An antibody Fv against a MerR family regulator

A tryptophan on a helix, the largest side chain of the site, lies among aromatic and acidic residues on this target, a MerR family transcriptional regulator from Nitrospirota (the sequence may be a single domain). The structures are computed, as is every verdict on whether a mutation strengthens, weakens or maintains binding; nothing is measured.

Target sequence: MEDSIPKQLGPKEICGLLNLSHRQLDYWVLIGVVRPILEPHGKKVFKRFTDDDFYFLKEVKALTDEGFLVSKAAQKVRESWSKRIRQNGQEESAK

Starting design: VH: QVQLVQSGAEVKKPGSSVKVSCKASGYDFNYGGTNWVRQAPGQGLEWMGRVSAFLGTTDYAEKFKKRVTITADKSTSTAYMELSSLRSEDTAVYYCARAAEPFSGFAYWGQGTLVTVSS VL: EIVLTQSPDFQSVTPKEKVTITCSANSALEEVYWYQQKPDQSPKLWVHGTSNLLSGVPSRFSGSGSGTDFTLTINSLEAEDAATYYCHHYKNGRHTFGGGTKVEIK

Modelled complex:
Amino acid sequence: MEDSIPKQLGPKEICGLLNLSHRQLDYWVLIGVVRPILEPHGKKVFKRFTDDDFYFLKEVKALTDEGFLVSKAAQKVRESWSKRIRQNGQEESAK
Amino acid sequence: QVQLVQSGAEVKKPGSSVKVSCKASGYDFNYGGTNWVRQAPGQGLEWMGRVSAFLGTTDYAEKFKKRVTITADKSTSTAYMELSSLRSEDTAVYYCARAAEPFSGFAYWGQGTLVTVSS
Amino acid sequence: EIVLTQSPDFQSVTPKEKVTITCSANSALEEVYWYQQKPDQSPKLWVHGTSNLLSGVPSRFSGSGSGTDFTLTINSLEAEDAATYYCHHYKNGRHTFGGGTKVEIK
Repeated sequence: MEDSIPKQLGPKEICGLLNLSHRQLDYWVLIGVVRPILEPHGKKVFKRFTDDDFYFLKEVKALTDEGFLVSKAAQKVRESWSKRIRQNGQEESAK
Repeated sequence: QVQLVQSGAEVKKPGSSVKVSCKASGYDFNYGGTNWVRQAPGQGLEWMGRVSAFLGTTDYAEKFKKRVTITADKSTSTAYMELSSLRSEDTAVYYCARAAEPFSGFAYWGQGTLVTVSS
Repeated sequence: EIVLTQSPDFQSVTPKEKVTITCSANSALEEVYWYQQKPDQSPKLWVHGTSNLLSGVPSRFSGSGSGTDFTLTINSLEAEDAATYYCHHYKNGRHTFGGGTKVEIK
């Protein structure tokens, strides 16, 4: 039974893993930096984050700790990832 | 440089199980997930599921959810895919694959493992 | 559940001619990825984020599209481009591939 119940990354788990406040995470969701899955359960709606959301938020958090505004941090993370994808292809072709 | 090296080909009987390994090197095994994709002879690609070793999370395609178990061993940088209750239609090449970065396609692929299911 | 339908299943094309491969989804997608696969080889990531070619991919390839309709184009087919091409989508932790488009040289 334990293996058939997938681990969920809700706001509490994200905040704990990344040392974010709930206020910070709520704001980042509000402005569209991250878009969790919205799961209705009765009258409440729960947010669920993927493992990729976690890795993205981890890098964004590191940049905001350095003083970047969150929108700029998110942009820098996306640009860095795109460059690394291209670089990996280039390096392997050269060999 | 990133390499994904898979275990060798297997011949299995219907009703049995197979466990394929995928050893990663040249990449931080705790960063991102290891995905499993299969391809039956002459057919297309089919995603089976993923494990994220650091988070301990898994996600399975609905088609395989009841029969597949995907695990990771951080100490050996090895992911495993186990498929149970094998049938002839499970004959396929099984690939492990990883994205270079989150939200991206699979930049790194293992060499593939042929699993043949026949009586 | 996302379903990706590729069209056509198969194309035989004269060298130097334009090849167009489509990937249609049953609901709007943010982006797709494309793979090239040659016989007896693992797939190779070819395009990420709908339109961004990986390093080493010739500039004769381009990707485009939005919403439910995405396209991979080879503007002047070369012999080494004969392969099967797959589109791929990732959303909410789940991955889906199209059925593939086989391209041959006529």

Numbering is sequential along each chain. Binder residues are marked VH or VL, and all others belong to the target. At the start, VH CDR-H1 and CDR-H2 face Asp51, Phe54, Tyr55 and Glu59, while CDR-H3 stretches from Asp52 across Trp81 to Asn88. Each candidate is made from the best design so far and compared with it.

The first candidate, VH tyrosine 31 to tryptophan with VH serine 52 to isoleucine, is predicted to bind much more weakly. VH Tyr31 rests on Tyr55 and hydrogen-bonds to Glu59, and VH Ser52 sits against Asp51 and hydrogen-bonds to Tyr55. Both mutations trade a hydroxyl for bulk, which may not fit, but no reliable model of the complex emerges to show this.

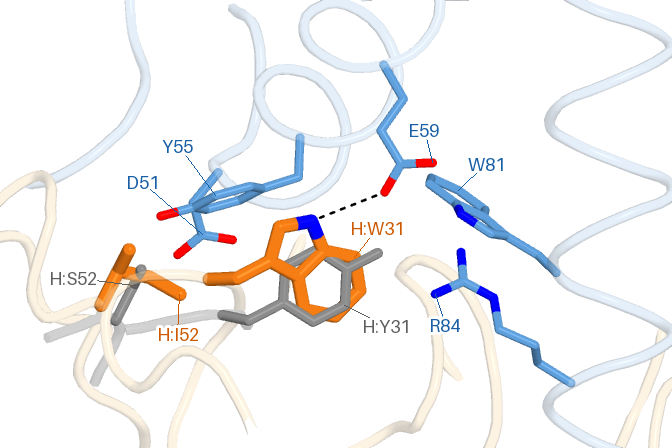
VH tyrosine 31 to tryptophan and VH serine 52 to isoleucine near Asp51, Tyr55 and Glu59, with old side chains gray, new ones orange and target residues blue. Dashes in these pictures mark polar contacts in a single prediction; a bond that most other predictions lack is treated as absent in the text.

With VH serine 52 to leucine and VL tyrosine 90 to aspartate, predicted binding is greatly reduced. The placement of the Fv is again uncertain. Leucine cannot make the serine's hydrogen bond, and aspartate replaces a ring that packs against and hydrogen-bonds to Asp52. Either mutation could be responsible.

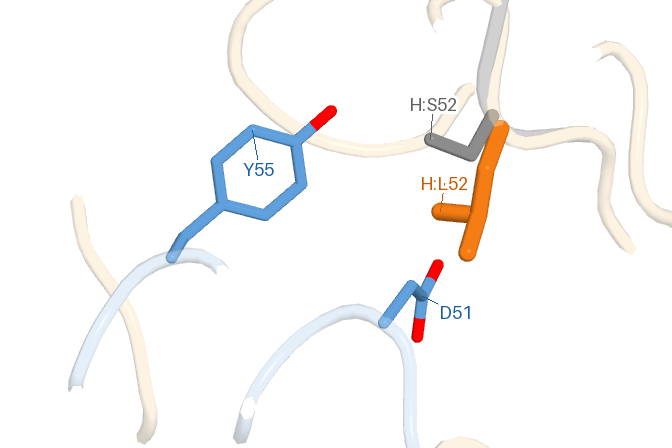
VH serine 52 to leucine beside Asp51 and Tyr55, with the variant overlaid on the earlier pose.

Combining VH phenylalanine 54 to leucine with VH glutamate 101 to threonine improves predicted binding. VH Leu54 keeps the contact with the target's Phe54. VH Thr101 gives up a salt bridge to Arg84 and a hydrogen bond to Trp81 but still packs against both and Ile85. Removing a negative charge near Glu59 may outweigh those losses, and VH Thr57 also gains a hydrogen bond to Asp51. Both mutations are carried forward.

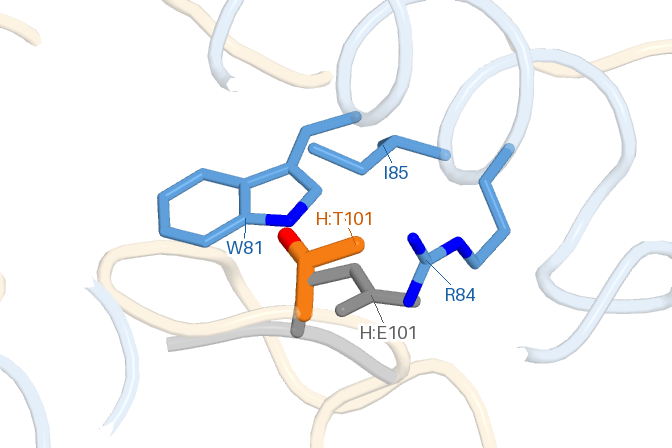
VH glutamate 101 to threonine among Trp81, Arg84 and Ile85.

VH serine 52 to histidine, together with VL glycine 93 to asparagine, is predicted to destabilize the complex severely. The histidine hydrogen-bonds to Asp51 instead of Tyr55, and the asparagine settles against Thr50. The Fv moves, parting VH Leu55 from Tyr55 and VH Phe103 from Phe56. Three larger side chains at VH 52 have now appeared in poor candidates, suggesting limited room.

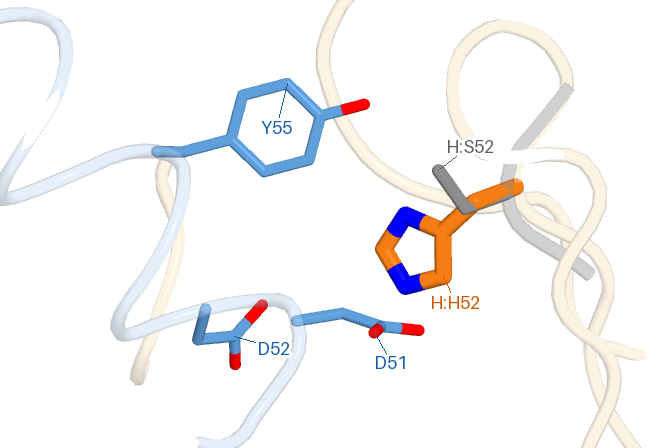
VH serine 52 to histidine near Asp51, Asp52 and Tyr55.

A candidate with VH phenylalanine 103 to arginine and VL leucine 54 to valine is predicted to bind far worse. VH Phe103 lies among Asp52, Asp53, Phe56 and Trp81, and VL Leu54 touches Ile85. Losing the aromatic packing is a plausible cause, although the new complex cannot be modelled with confidence.

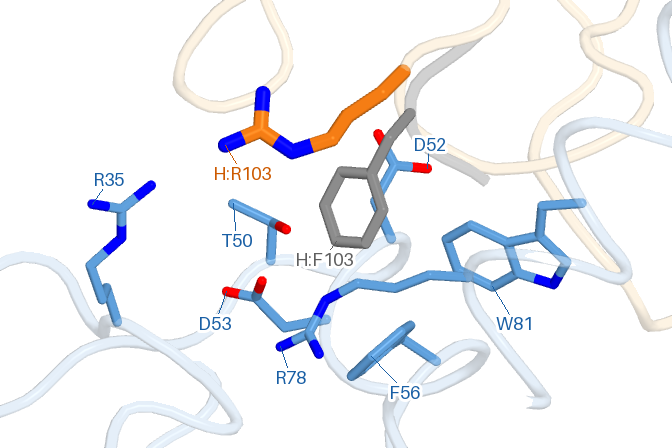
VH phenylalanine 103 to arginine near Asp52, Asp53, Phe56 and Trp81.

Predicted binding is sharply reduced by VH glycine 56 to proline with VH threonine 101 to leucine. The leucine keeps Trp81 and Ile85 but loses Arg84. VH 56 makes no lasting contact in either form, yet the pose changes and its neighbor VH Leu55 leaves Asp51, Phe54 and Tyr55. Proline may distort CDR-H2, or the larger leucine may displace the Fv.

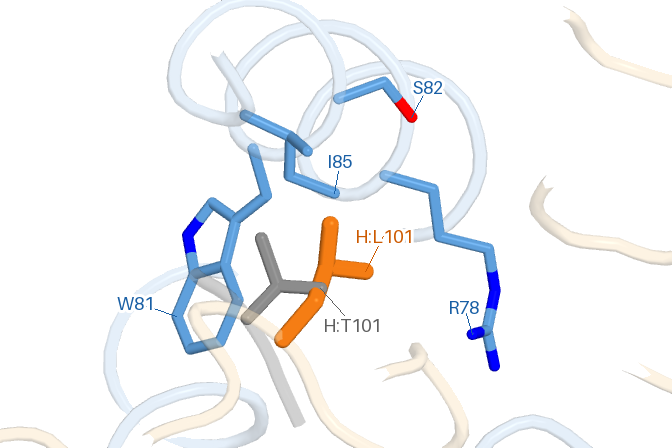
VH threonine 101 to leucine beside Trp81 and Ile85, with the old binder overlaid on the new pose.

VH tyrosine 27 to phenylalanine plus VH leucine 55 to serine gives a design predicted to bind more weakly. VH 27 stays off the interface. Where the leucine covers Asp51, Phe54 and Tyr55, serine only grazes Asp51, and the Fv shifts, losing hydrogen bonds to Glu59 and Asp51. This aromatic patch probably needs a nonpolar cover.

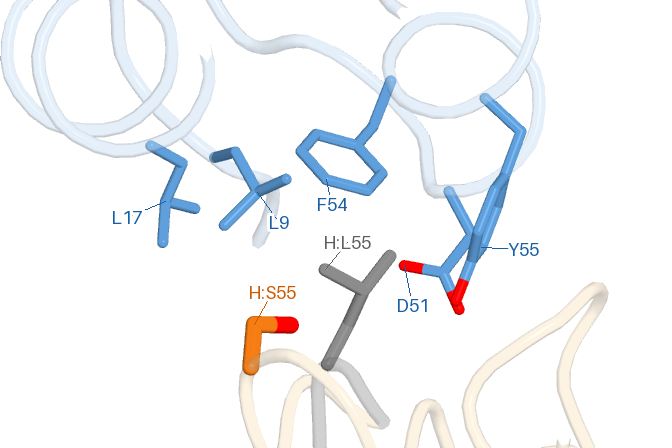
VH leucine 55 to serine near Asp51, Phe54 and Tyr55.

For VH tyrosine 27 to asparagine with VH threonine 57 to lysine, predicted binding is reduced. VH 27 again has no stable contact. The lysine exchanges threonine's Lys7 contact and Asp51 hydrogen bond for packing on Gln8 and Leu9 and a salt bridge to Asp51. However, VH Asp59 comes close to Asp51 and VH Leu55 loses Tyr55, which may offset the new charge pair.

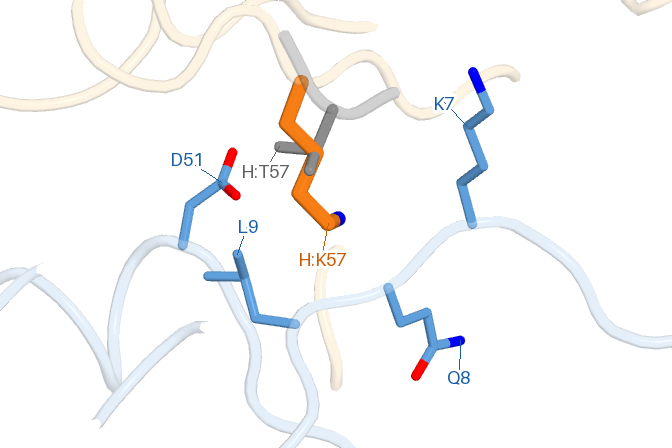
VH threonine 57 to lysine near Lys7, Gln8, Leu9 and Asp51.

The candidate carrying VH serine 52 to aspartate and VH alanine 100 to methionine is predicted to bind more tightly. Alanine hardly reaches Arg84, whereas the long, flexible methionine lies along Arg84, Ile85, Asn88 and Gly89. The compact VH Asp52 keeps the hydrogen bond to Tyr55 despite the like charge of Asp51, and VH Gly32 adds a backbone bond to Tyr55. Either mutation may contribute, and both are kept.

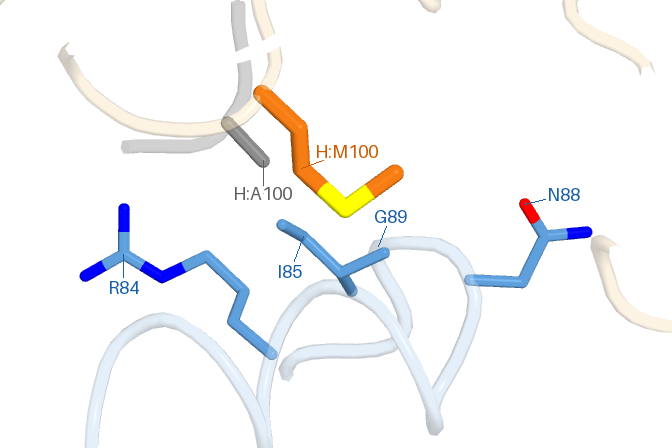
VH alanine 100 to methionine along Arg84, Ile85, Asn88 and Gly89.

Pairing VH arginine 50 to tyrosine with VL asparagine 92 to histidine is predicted to destabilize the complex markedly. A hydrogen bond replaces the salt bridge to Asp51, and the histidine leaves Ile37 to brush Pro6 and Thr50. The arginine's charge may be especially useful now that VH Asp52 also sits near Asp51.

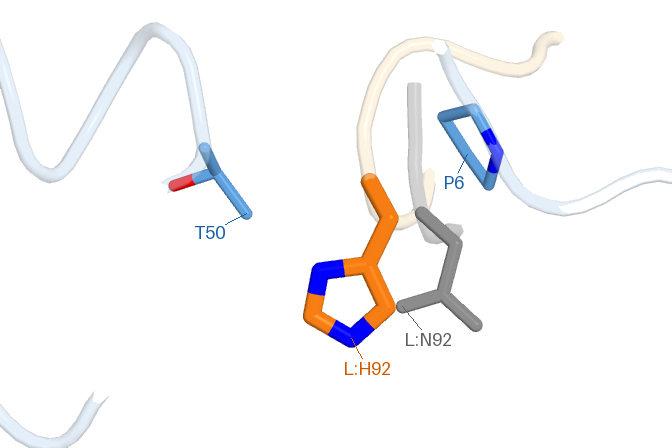
VL asparagine 92 to histidine near Pro6 and Thr50, with the old binder overlaid on the new pose.

With VH phenylalanine 103 to arginine and VL histidine 48 to phenylalanine, the Fv is predicted to bind worse. The arginine forms a salt bridge to Asp53 but loses Trp81 and the backbone bond to Asp52. VL Phe48, in the framework, extends its packing from Ile85 to Ser82 and Arg86. Both candidates with VH Arg103 fall behind, suggesting that a ring suits this spot despite the nearby acids.

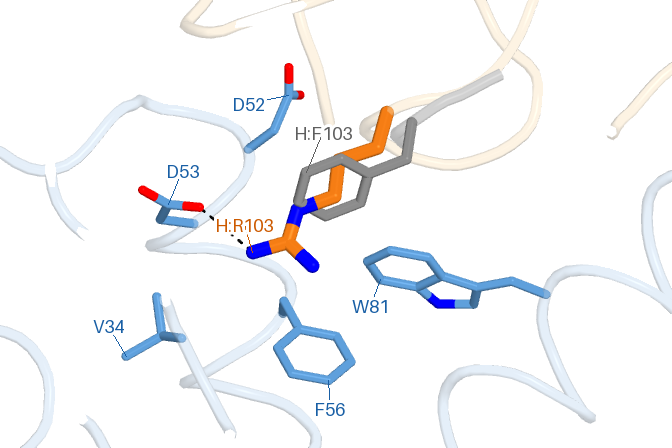
VH phenylalanine 103 to arginine among Asp52, Asp53, Phe56 and Trp81.

VH glycine 32 to proline and VL tyrosine 90 to asparagine leave predicted binding essentially unchanged. Proline packs against Tyr55 in place of glycine's backbone bond, and asparagine preserves the hydrogen bond to Asp52, so the ring at VL 90 appears dispensable. Neither mutation is adopted.

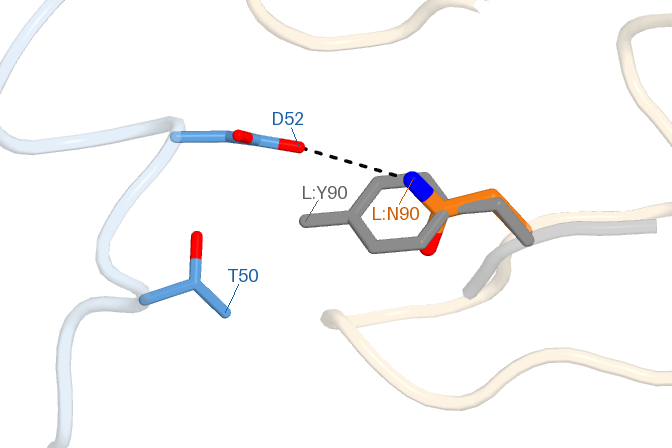
VL tyrosine 90 to asparagine beside Thr50 and Asp52.

Introducing VH proline 102 to isoleucine and VL leucine 54 to tyrosine strongly reduces predicted binding. Isoleucine touches Asp52, Tyr55 and Trp81 just as proline does, and the tyrosine reaches Gly89. Yet VH Met100 and VH Thr101 lose their packing on Arg84, and VH Phe103 loses its backbone bond to Asp52. Proline's rigidity may hold CDR-H3 in shape.

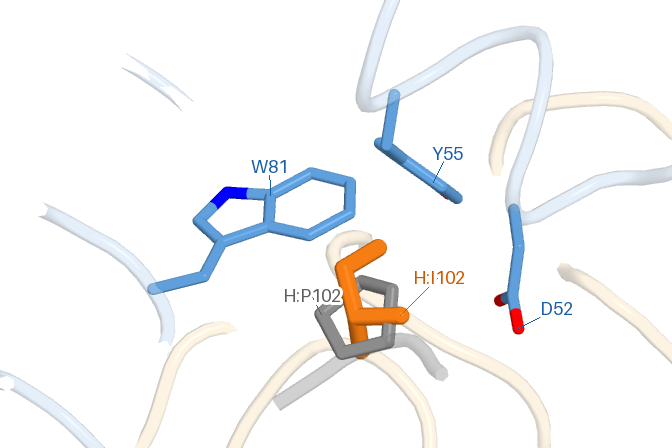
VH proline 102 to isoleucine among Asp52, Tyr55 and Trp81.

Predicted binding is improved by VH alanine 99 to lysine with VL tyrosine 90 to glutamate. The alanine has no regular partner, while the lysine forms a salt bridge to the target's Asp52. The glutamate forfeits tyrosine's hydrogen bond and puts a like charge near that same aspartate. The lysine is therefore the likelier source of the gain, though it is not tested alone. Both mutations are retained.

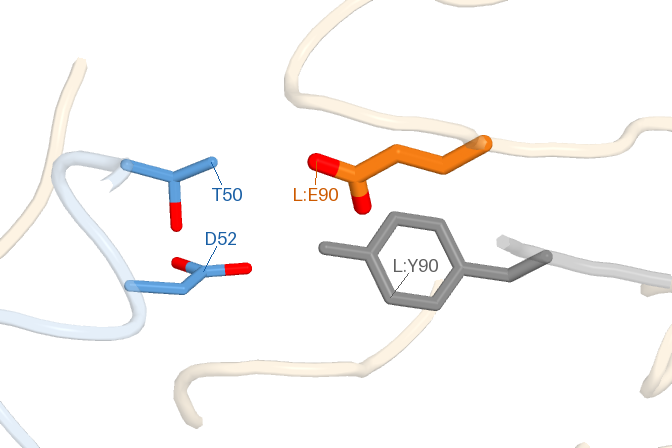
VL tyrosine 90 to glutamate beside Thr50 and Asp52.

A design with VH threonine 57 to glutamine and VH methionine 100 to glutamine is predicted to bind more weakly. VH Gln57 bonds to the Lys7 backbone but gives up Asp51. VH Gln100 stays with Arg84 and Asn88 but loses Ile85, a nonpolar side chain that probably suits methionine better.

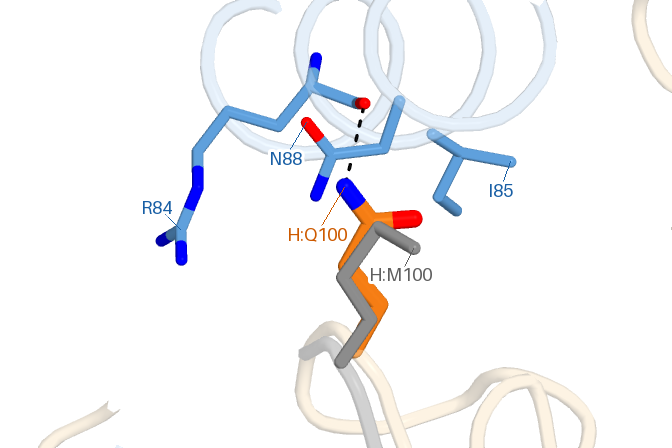
VH methionine 100 to glutamine near Arg84, Ile85 and Asn88.

VH tyrosine 31 to valine, combined with VH proline 102 to threonine, is predicted to bind much worse. Valine still touches Tyr55 but cannot hydrogen-bond to Glu59. Threonine keeps only Asp52, losing Tyr55 and Trp81. Backbone bonds from VH Met100 and VH Phe103 also disappear, again consistent with a structural role for the proline.

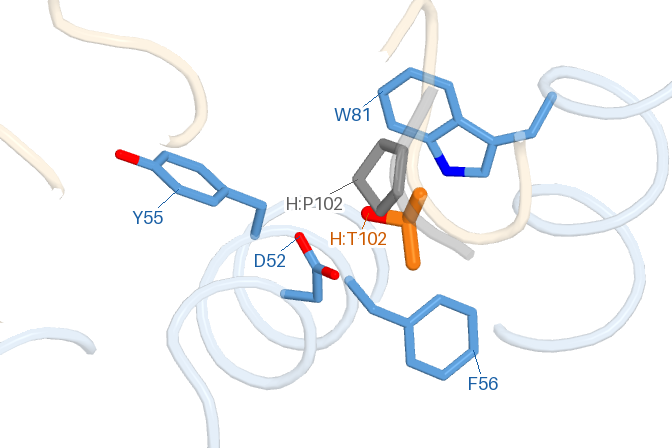
VH proline 102 to threonine near Asp52, Tyr55 and Trp81.

Together, VH glycine 33 to serine and VH threonine 101 to glycine are predicted to destabilize the complex greatly. The serine adds a hydrogen bond to Asp51, but glycine scarcely meets Trp81, where threonine packs against Trp81 and Arg84. The pose moves and VH Phe103 also leaves Trp81. With leucine likewise in a poor candidate, VH 101 seems to favor a modest size.

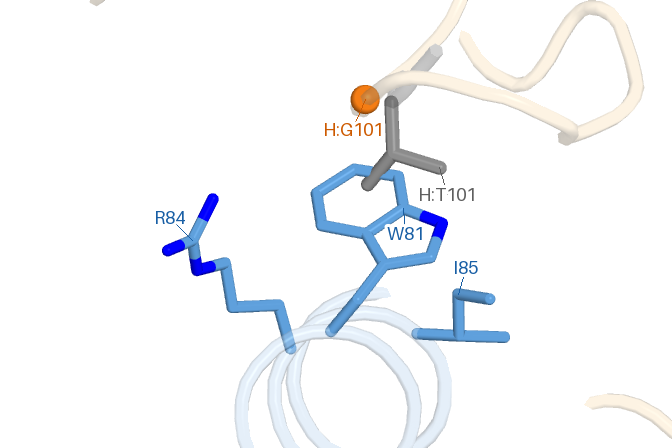
VH threonine 101 to glycine near Trp81, Arg84 and Ile85.

After VH tyrosine 31 to aspartate and VH lysine 99 to arginine, predicted binding is reduced. Arginine maintains the salt bridge to Asp52. Aspartate merely skims Tyr55 and Arg84 and loses the Glu59 bond, and VH Phe103 leaves Phe56. The missing tyrosine is the more probable cause.

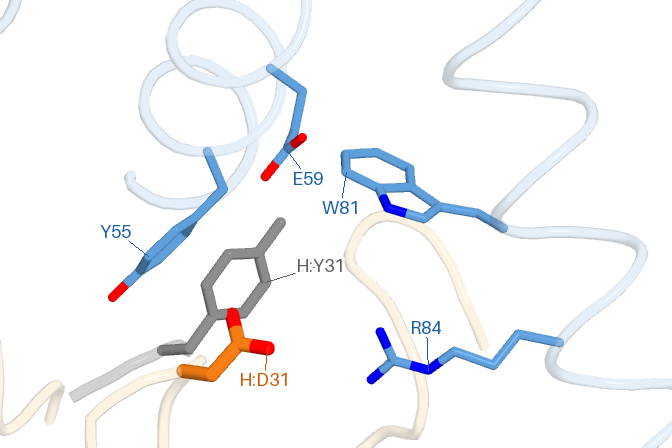
VH tyrosine 31 to aspartate near Tyr55, Glu59 and Arg84.

The best design overall carries VH Asp52, Leu54, Lys99, Met100 and Thr101, and VL Glu90. It is predicted to bind far better than the start, with a confidently modelled interface.

Final design: VH: QVQLVQSGAEVKKPGSSVKVSCKASGYDFNYGGTNWVRQAPGQGLEWMGRVDALLGTTDYAEKFKKRVTITADKSTSTAYMELSSLRSEDTAVYYCARKMTPFSGFAYWGQGTLVTVSS VL: EIVLTQSPDFQSVTPKEKVTITCSANSALEEVYWYQQKPDQSPKLWVHGTSNLLSGVPSRFSGSGSGTDFTLTINSLEAEDAATYYCHHEKNGRHTFGGGTKVEIK

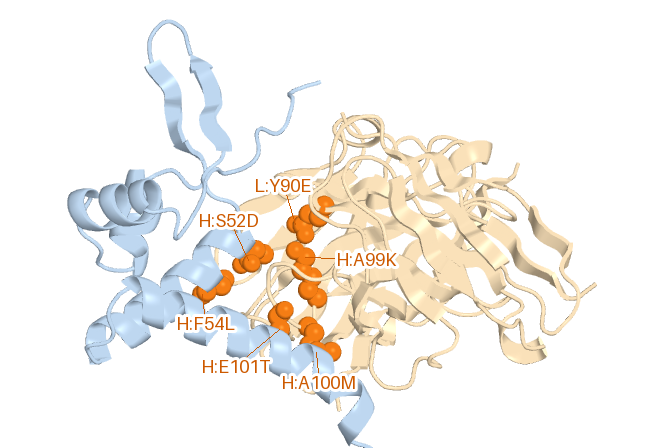
The final complex, with the target pale blue, the binder pale orange and side chains that differ from the start as orange spheres.

Because the mutations come in pairs, preferences at single positions are inferences. On the acidic helix, the predictions favor positive partners for Asp51 and Asp52, supplied by VH Arg50 and VH Lys99. Around Phe54, Tyr55 and Glu59 they favor tyrosine at VH 31, a compact hydrogen-bonding residue at VH 52 and leucines at VH 54 and 55, with threonine at VH 57 for Asp51. Toward Phe56, Trp81, Arg84 and Ile85 they favor methionine at VH 100, a small uncharged threonine at VH 101, proline at VH 102 and an aromatic ring at VH 103. They disfavor bulk at VH 52, longer side chains at VH 57, proline at VH 56, and new salt bridges bought at the cost of aromatic packing.